# Questions at the interface: a nanobody against antibiotic biosynthesis monooxygenase

The target is antibiotic biosynthesis monooxygenase from Actinomycetes.

Target sequence: MSVVVVATLTPQPGKLQQILDAFALVAPKVHDEPGCELYAAHRSANHVVIIERWSEAADLAAHAAGTPMTQLNALLRGLQSEPTDVTVLENVPFGDPLKGTIQ

Starting nanobody, numbered sequentially along the chain: EVQLVESGGGLVQAGESLRLSCAASGSISNFFAVGWYRQPPGKQREGVAAIFIDDFPEYAESVKGRFAISKANAKNTVYLQMNSLRPEDTAVYYCKVIRQSQNYWGQGTQVTVSS

Folding the sequences together gives this model.
Amino acid sequence: MSVVVVATLTPQPGKLQQILDAFALVAPKVHDEPGCELYAAHRSANHVVIIERWSEAADLAAHAAGTPMTQLNALLRGLQSEPTDVTVLENVPFGDPLKGTIQ
Amino acid sequence: EVQLVESGGGLVQAGESLRLSCAASGSISNFFAVGWYRQPPGKQREGVAAIFIDDFPEYAESVKGRFAISKANAKNTVYLQMNSLRPEDTAVYYCKVIRQSQNYWGQGTQVTVSS
Repeated sequence: MSVVVVATLTPQPGKLQQILDAFALVAPKVHDEPGCELYAAHRSANHVVIIERWSEAADLAAHAAGTPMTQLNALLRGLQSEPTDVTVLENVPFGDPLKGTIQ
Repeated sequence: EVQLVESGGGLVQAGESLRLSCAASGSISNFFAVGWYRQPPGKQREGVAAIFIDDFPEYAESVKGRFAISKANAKNTVYLQMNSLRPEDTAVYYCKVIRQSQNYWGQGTQVTVSS
């Protein structure tokens, strides 16, 4: 069963670009991890949001303990004003199978 | 279904300590994350402390060095030790647990710090 994750990072003042730079370095490595179906960075004025899809819960667990995430955590030290907010989700596709599923 | 019950809140003076507890009514083995959030009066809820699956604790900058999160897996309980409390720590504190792709929240406990 695939798992969707929404991770929200709240930068300290002036640190949003440094968080984005960390993801630019690490995201290609995450894309190569087993079971990674989506790992996509988004931004607003005040947040960086990563939307993820993993083929199963075990793949997400391996990612969380994996080398790319360890590198990311090191790059993010001192850049966030609060802990990363994580919510896990199961997609409930309605309507069109492509438009009702995260791409 | 996991139910979470926070306890340990109350009224204290600035500089004092409190320890919050979050007791789960069911098993929380194999949690993905556990954490504490707070909602100050008239403000949005904010993250305070969390432990993710790697067992490394993370803290909001405003509480680093004063607050400590811990868990006792055998007791299905998460703790937040709050030292050197300040009036700006006044908030309703909520426990959050993520287990098996589900998110669980407690009902909250009030902490009030007077100057």

Every structure and every effect on binding described here is computed rather than measured.

## 1. F52L + Y59P + I98F

Binder F52 rests against target T84 and V86, Y59 grazes target P83, and I98 lies on target V86 and V88. If we make F52L + Y59P + I98F, does binding suffer?

Result: Yes, predicted binding suffers greatly, and the starting nanobody remains the parent sequence. No reliable placement emerges, so we have no new contacts to read and cannot single out one mutation.

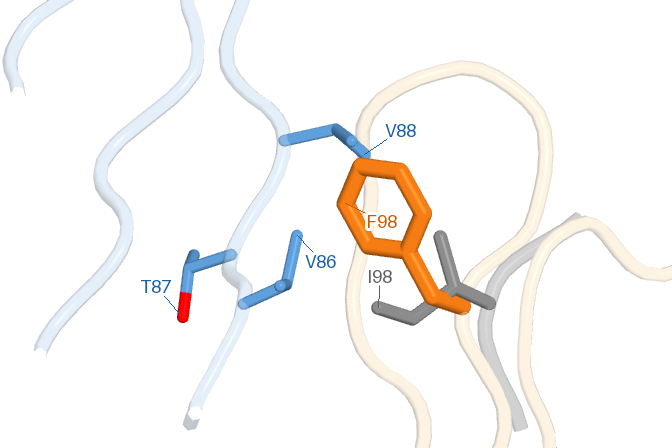
I98F is laid onto the parent's pose beside target V86, T87 and V88, with the old side chain gray, the new one orange and target residues blue. These views use one predicted model apiece and draw its polar contacts as dashes; only those that persist from model to model count as bonds in the text.

## 2. A50V + I98V + S101L

Binder A50, in CDR2, brushes target P83. In CDR3, I98 covers target V86 and V88, while S101 just reaches target V3 and V88. What does A50V + I98V + S101L do to affinity?

Result: It lowers predicted affinity, so the parent sequence stays. V50 meets target P83, L101 meets target M1 and V3, and binder K96 gains a salt bridge to target D85. The shorter V98 keeps target V88 but loses V86, which may outweigh those gains.

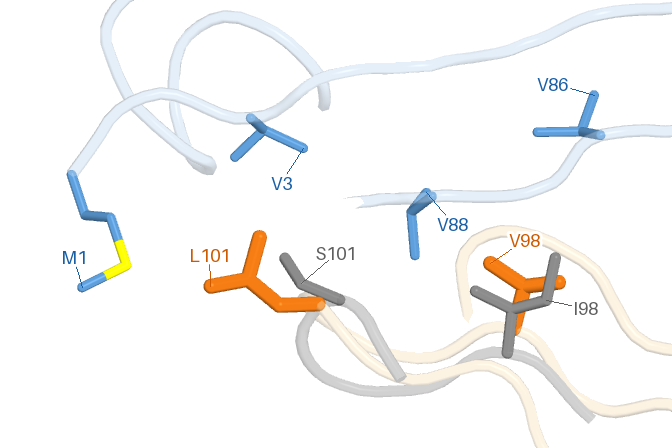
S101L and I98V are shown with target M1, V3, V86 and V88.

## 3. K96Y

Binder K96, in CDR3, hydrogen bonds to the backbone of V86 in a target strand. Does K96Y make the nanobody a less effective binder?

Result: Yes, it is predicted to be far less effective, and K96 stays. The complex cannot be modelled with confidence. A rigid ring probably cannot deliver a donor to that backbone as flexible lysine does.

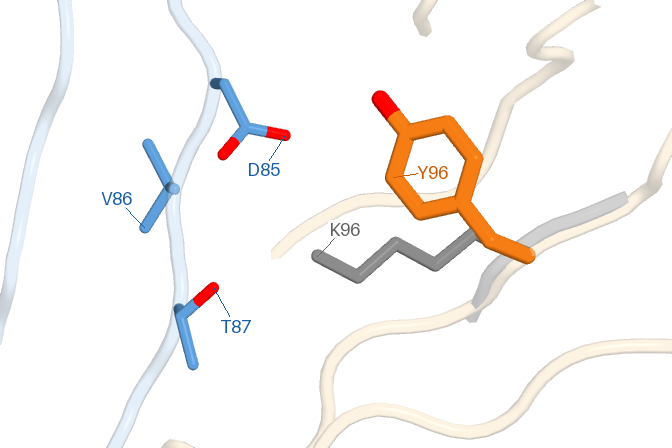
K96Y is laid onto the parent's pose near target D85, V86 and T87.

## 4. N103K

Further along CDR3, binder N103 hydrogen bonds to the backbone of target V88. How would you characterise the outcome of N103K?

Result: Predicted binding is severely impaired, so N103 is retained. There is no dependable pose to inspect. Lysine can donate hydrogen bonds too, but its length and charge may suit this spot poorly compared with a short, neutral amide.

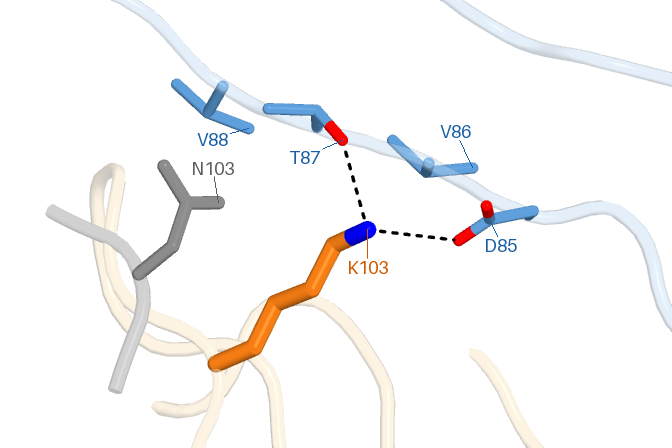
N103K is shown beside target D85, V86, T87 and V88.

## 5. F32Y + Y59R + N103W

Binder F32, in CDR1, leans on target L60 and A64, Y59 skims target P83, and N103 bonds to the target's V88 backbone. Will F32Y + Y59R + N103W let the binder engage more strongly?

Result: No, it is expected to engage far less strongly, and the parent sequence stands. The bound arrangement is uncertain. Candidate 4 makes the loss of N103 a suspect, though the other mutations may contribute.

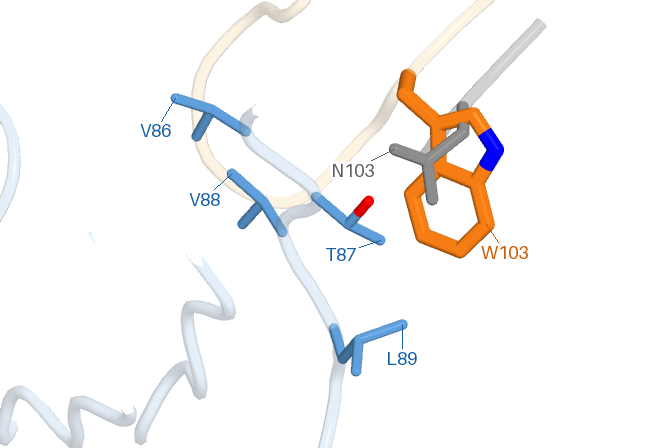
N103W is shown with target V86, T87, V88 and L89.

## 6. F32L

The ring of binder F32 sits against L60 and A64 on a target helix. What is the binding outcome of F32L alone?

Result: A predicted improvement, and F32L enters the parent sequence. L32 contacts target L60 and A61. In CDR2, binder I53 gains contact with target A65, and D54 gains a hydrogen bond to target N73. A smaller hydrophobic side chain may let the neighbouring loop settle against the helical surface.

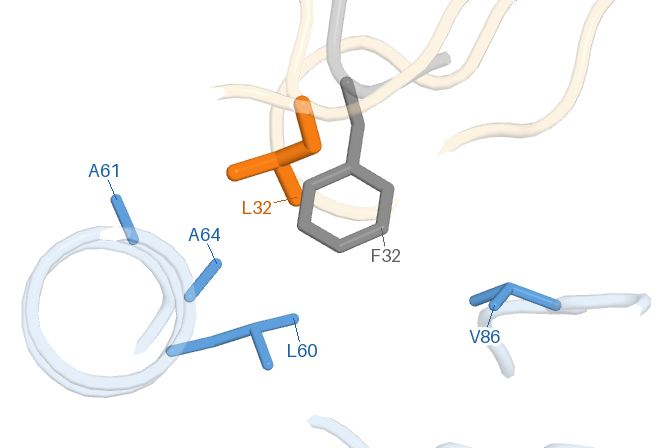
F32L is shown with target L60, A61, A64 and V86.

## 7. D54N

Binder D54 now hydrogen bonds to N73 on a target helix. If D54N replaces its acid with an amide, does binding suffer?

Result: No, predicted binding improves, and D54N is carried forward. N54 keeps the bond, binder E58 gains one to target T84, and binder F56 shifts from target R77 to N73. Binder A50 loses its packing against target P83. The amide may fit better because it can both donate and accept hydrogen bonds without bringing a charge into the interface.

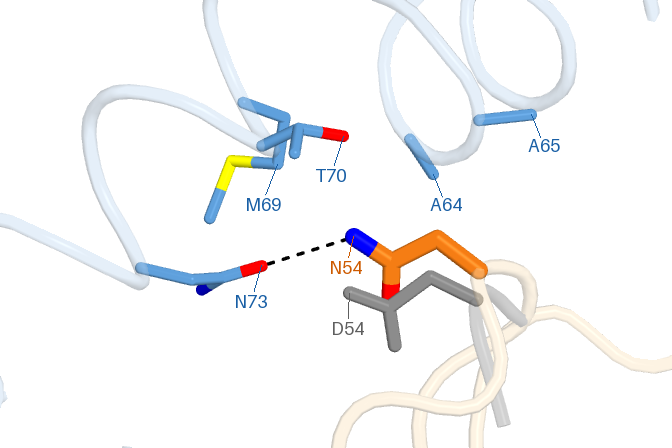
D54N is shown among target A64, A65, M69, T70 and N73.

## 8. Q100G

Binder Q100, in CDR3, makes only glancing contact with target A57, L60 and V88. What does Q100G do to affinity?

Result: It leaves computed affinity about the same, and the parent sequence keeps Q100. Glycine still brushes target A57 and V88, so the glutamine side chain seems to contribute little.

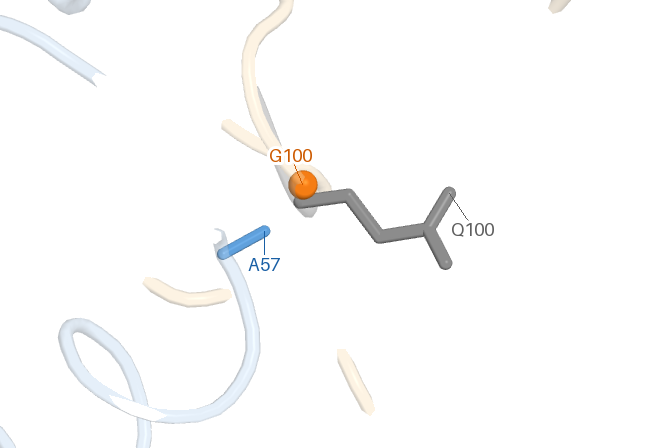
Q100G is shown near target A57.

## 9. A33R + F56N + Q100G

Binder A33, in CDR1, has no lasting contact, F56 rests on target N73, and Q100 skims target A57, L60 and V88. Does A33R + F56N + Q100G make the binder less effective?

Result: No, it is modelled as about equally effective, and none of these mutations is adopted. R33 bonds to the target's T84 backbone and lies against V86, while binder F52 picks up target A64 and M69. However, N56 makes no consistent contact, G100 only grazes target A57, binder I53 leaves target A64 and A65, and N54 loses its bond to target N73. Gains and losses plausibly cancel.

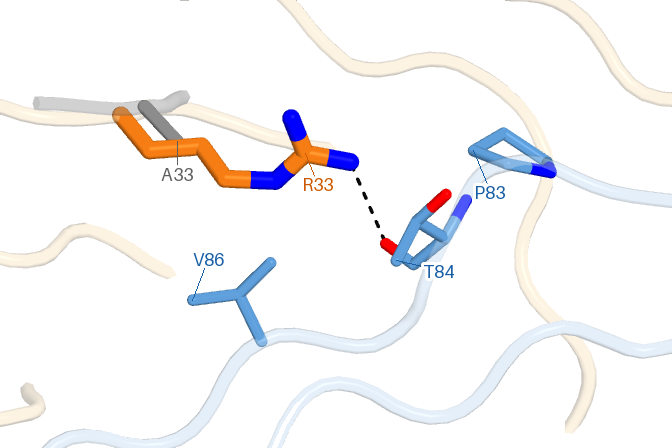
A33R is shown with target P83, T84 and V86.

## 10. L32I + N54L + N103Q

In the current parent sequence, L32 contacts target L60 and A64, N54 bonds to target N73, and N103 lies against target T87 while bonding to the V88 backbone. How would you characterise L32I + N54L + N103Q?

Result: Predicted binding is greatly impaired, and the parent sequence is unchanged. No trustworthy pose is available. Leucine cannot make a side-chain hydrogen bond and glutamine may overreach, but neither effect can be separated from that of I32.

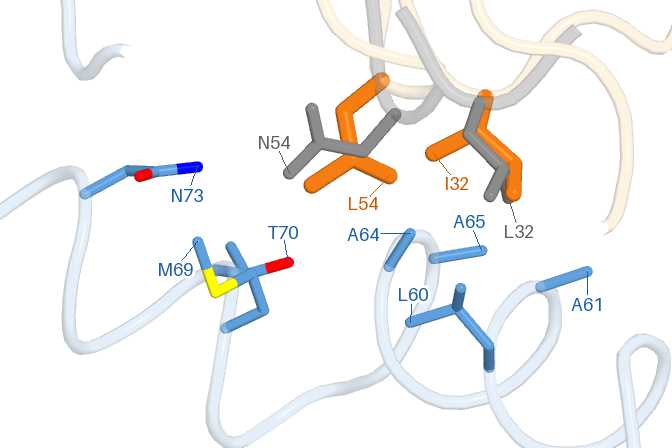
N54L and L32I are shown with target L60, A61, A64, A65, M69, T70 and N73.

## 11. N54M

Consider binder N54 alone, with its hydrogen bond to target N73. Will N54M let the binder engage more strongly?

Result: No, less strongly by prediction, so N54 stays. Methionine trades that bond for contact with target A65. Binder A50 regains target P83, but E58 loses its bond to target T84. Hydrophobic contact apparently does not repay the lost polar interactions.

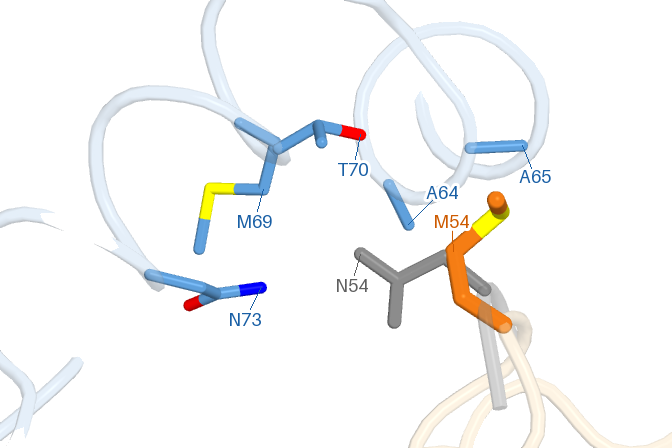
N54M is shown among target A64, A65, M69, T70 and N73.

## 12. Q102T

Binder Q102, in CDR3, only just reaches target V88. What is the binding outcome of Q102T?

Result: No meaningful shift is predicted, and the mutation is not taken up. Threonine touches target V88 just as lightly, suggesting that little depends on this side chain.

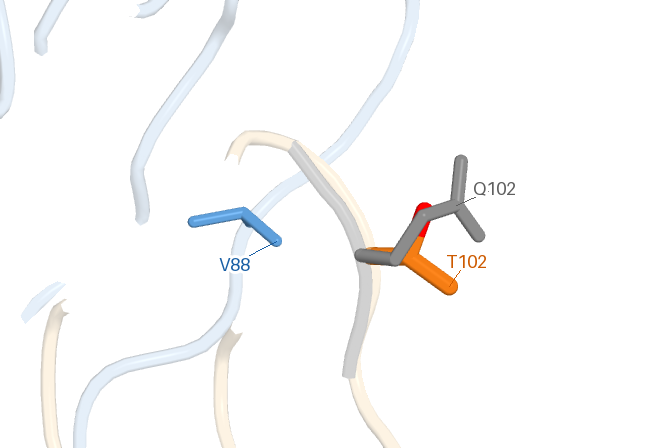
Q102T is shown beside target V88.

## 13. N30D

Binder N30 sits in CDR1 without a persistent target contact. If N30D adds a negative charge there, does binding suffer?

Result: No, predicted binding holds steady, and the parent sequence keeps N30. D30 also stays clear of the target, which probably explains the tolerance. Binder K96 gains a hydrogen bond to target T87 without evident benefit.

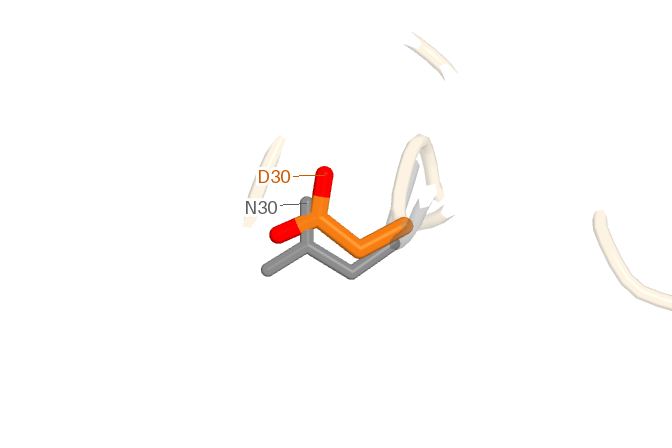
N30D is shown with no target residue close enough to draw.

## 14. N103S

Binder N103 rests on target T87 and bonds to the backbone of target V88. What does N103S, which keeps a polar side chain, do to affinity?

Result: It lowers predicted affinity sharply, so N103 remains. Serine merely grazes target V88, and binder N54 loses its bond to target N73, although K96 gains a salt bridge to target D85. Serine is probably too short. Together with candidate 4, this suggests that polarity must come with suitable reach and shape.

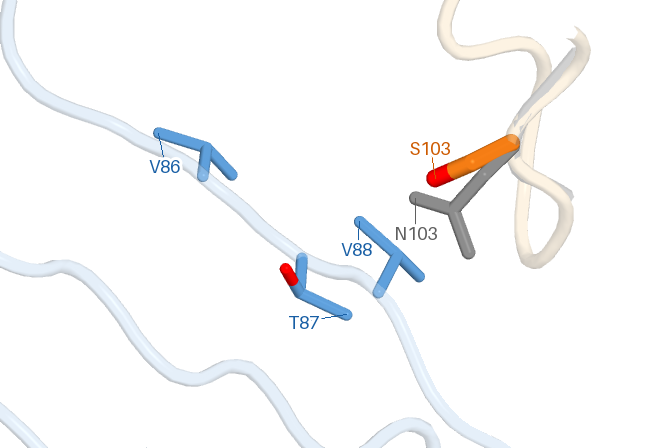
N103S is shown with target V86, T87 and V88.

## 15. L32F

Binder L32 lies against target L60 and A64. With N54 now in place, does the reversion L32F make the binder less effective?

Result: Yes, far less effective in the prediction, and L32 is kept. F32 contacts target L60, A64 and V86, and binder F52 also gains target V86, but N54 loses its bond to target N73. As candidate 6 suggests, the ring may hold CDR2 away from that partner.

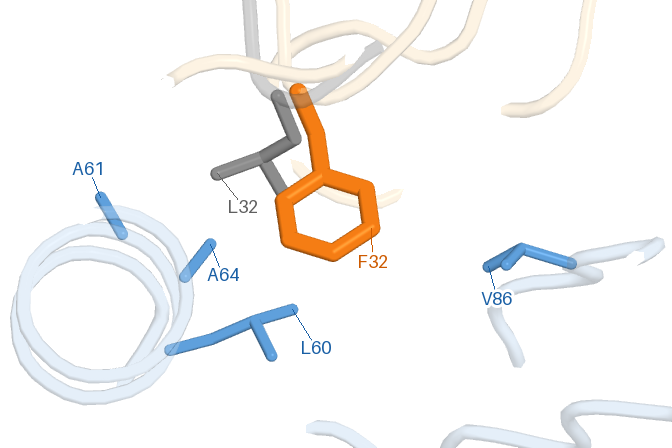
L32F is shown with target L60, A61, A64 and V86.

## 16. F56N + P57I + Q102T

In the binder's CDR2, F56 lies on target N73 and P57 has no regular contact. In CDR3, Q102 brushes target V88. How would you characterise F56N + P57I + Q102T?

Result: Predicted binding is improved, and all three mutations join the parent sequence. N56 still rests on target N73, I57 has no stable partner, and T102 brushes target V88, so the contacts do not explain the gain. Replacing proline might relax CDR2, but no candidate tests that mutation alone on this parent sequence.

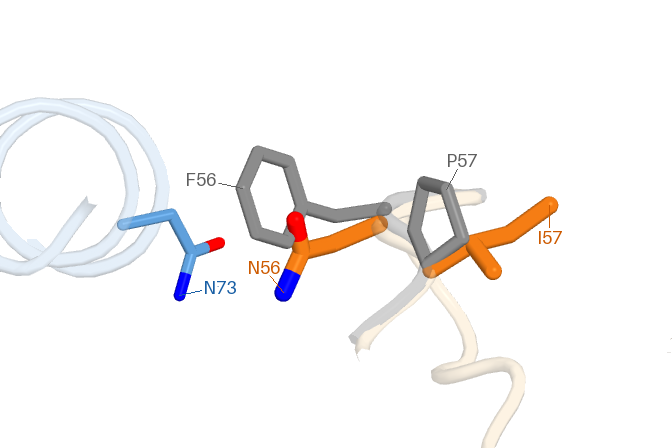
F56N and P57I are shown near target N73.

## 17. K96F

Binder K96 still hydrogen bonds to the backbone of target V86. Will K96F let the binder engage more strongly?

Result: No, it is predicted to engage far less strongly, and K96 is retained. The nanobody finds no convincing placement. Phenylalanine has no side-chain donor, so losing the backbone bond is a likely cause.

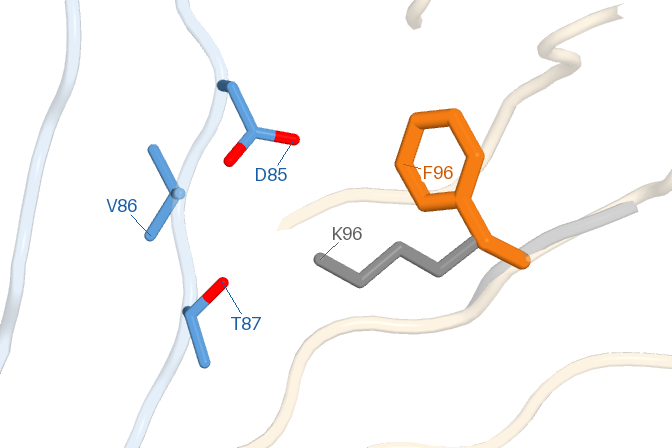
K96F is laid onto the parent's pose near target D85, V86 and T87.

## 18. K96Q

Binder K96 donates its hydrogen bond to the target's V86 backbone, and glutamine is also a donor. What is the binding outcome of K96Q?

Result: A large predicted reduction, leaving the parent sequence as it is. Again the pose is unresolved. With tyrosine, phenylalanine and glutamine all faring poorly, this position seems to need lysine's reach, its positive charge, or both.

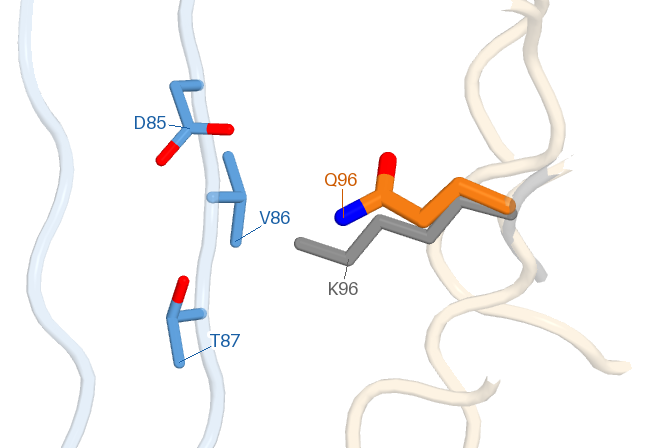
K96Q is laid onto the parent's pose beside target D85, V86 and T87.

## 19. L32F + N56F + T102Q

Binder L32 now contacts target L60 and A61, N56 rests on target N73, and T102 skims target V88. If we make L32F + N56F + T102Q, does binding suffer?

Result: Yes, predicted binding suffers greatly, and the reversions are discarded. F32 contacts target L60, A64 and V86, while F56 and Q102 keep their predecessors' partners. Binder N54 trades its bond to target N73 for contact with A65, I53 loses target A65, and E61 loses its hydrogen bond to target Q12. The resemblance to candidate 15 points to F32, though the other reversions may contribute.

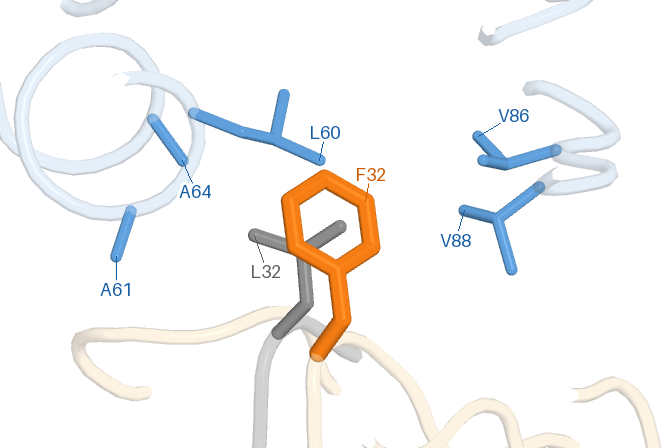
L32F is shown with target L60, A61, A64, V86 and V88.

## What does this target want from a binder?

The best design is candidate 16, carrying F32L + D54N + F56N + P57I + Q102T. Its predicted binding is far better than that of the starting nanobody, and its interface is modelled with confidence.

Final sequence: EVQLVESGGGLVQAGESLRLSCAASGSISNFLAVGWYRQPPGKQREGVAAIFINDNIEYAESVKGRFAISKANAKNTVYLQMNSLRPEDTAVYYCKVIRQSTNYWGQGTQVTVSS

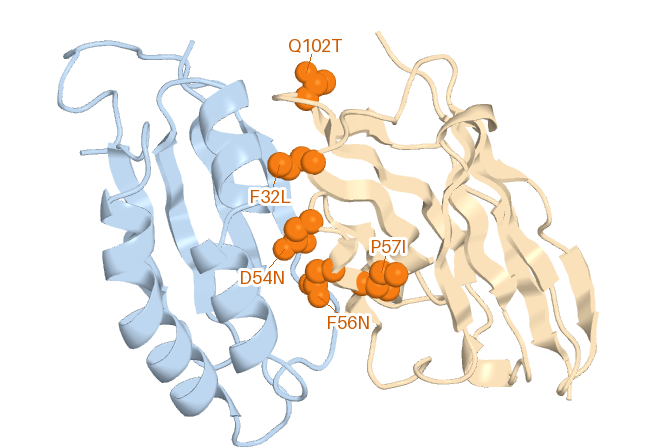
The whole final complex is shown with the target pale blue, the binder pale orange and the side chains that differ from the start as orange spheres.

Along the target strand from D85 to V88, the predictions favor side chains that can hydrogen bond to its backbone: binder K96 for target V86, and binder N103 for target V88. Every replacement tried at either position comes with a large predicted loss. Hydrophobic binder I98 covers target V86 and V88, though it is never mutated alone.

On the target's helical surface, the predictions favor leucine over phenylalanine at binder position 32, against target L60. At position 54 they favor a neutral amide bonded to target N73 over aspartate or methionine. Binder I53 adds hydrophobic contact with target A64 and A65, and N56 rests on target N73.

The remaining contacts are present in the model but untested individually. Binder Y37 bonds to target D85, E58 to target T84, the G47 backbone to target E82, and E61 to target Q12 and S81. Binder A60 lies against target E82, and S101 against target V3. Binder positions 30, 100 and 102 tolerate the mutations tried but offer no clear gain alone.

The predictions argue against an aromatic ring at binder position 32, a hydrophobic residue at 54, and replacing K96 or N103 even with another polar residue. They favor preserving the hydrogen bonds to the target strand and fitting compactly against the helices over simply adding bulk or contacts.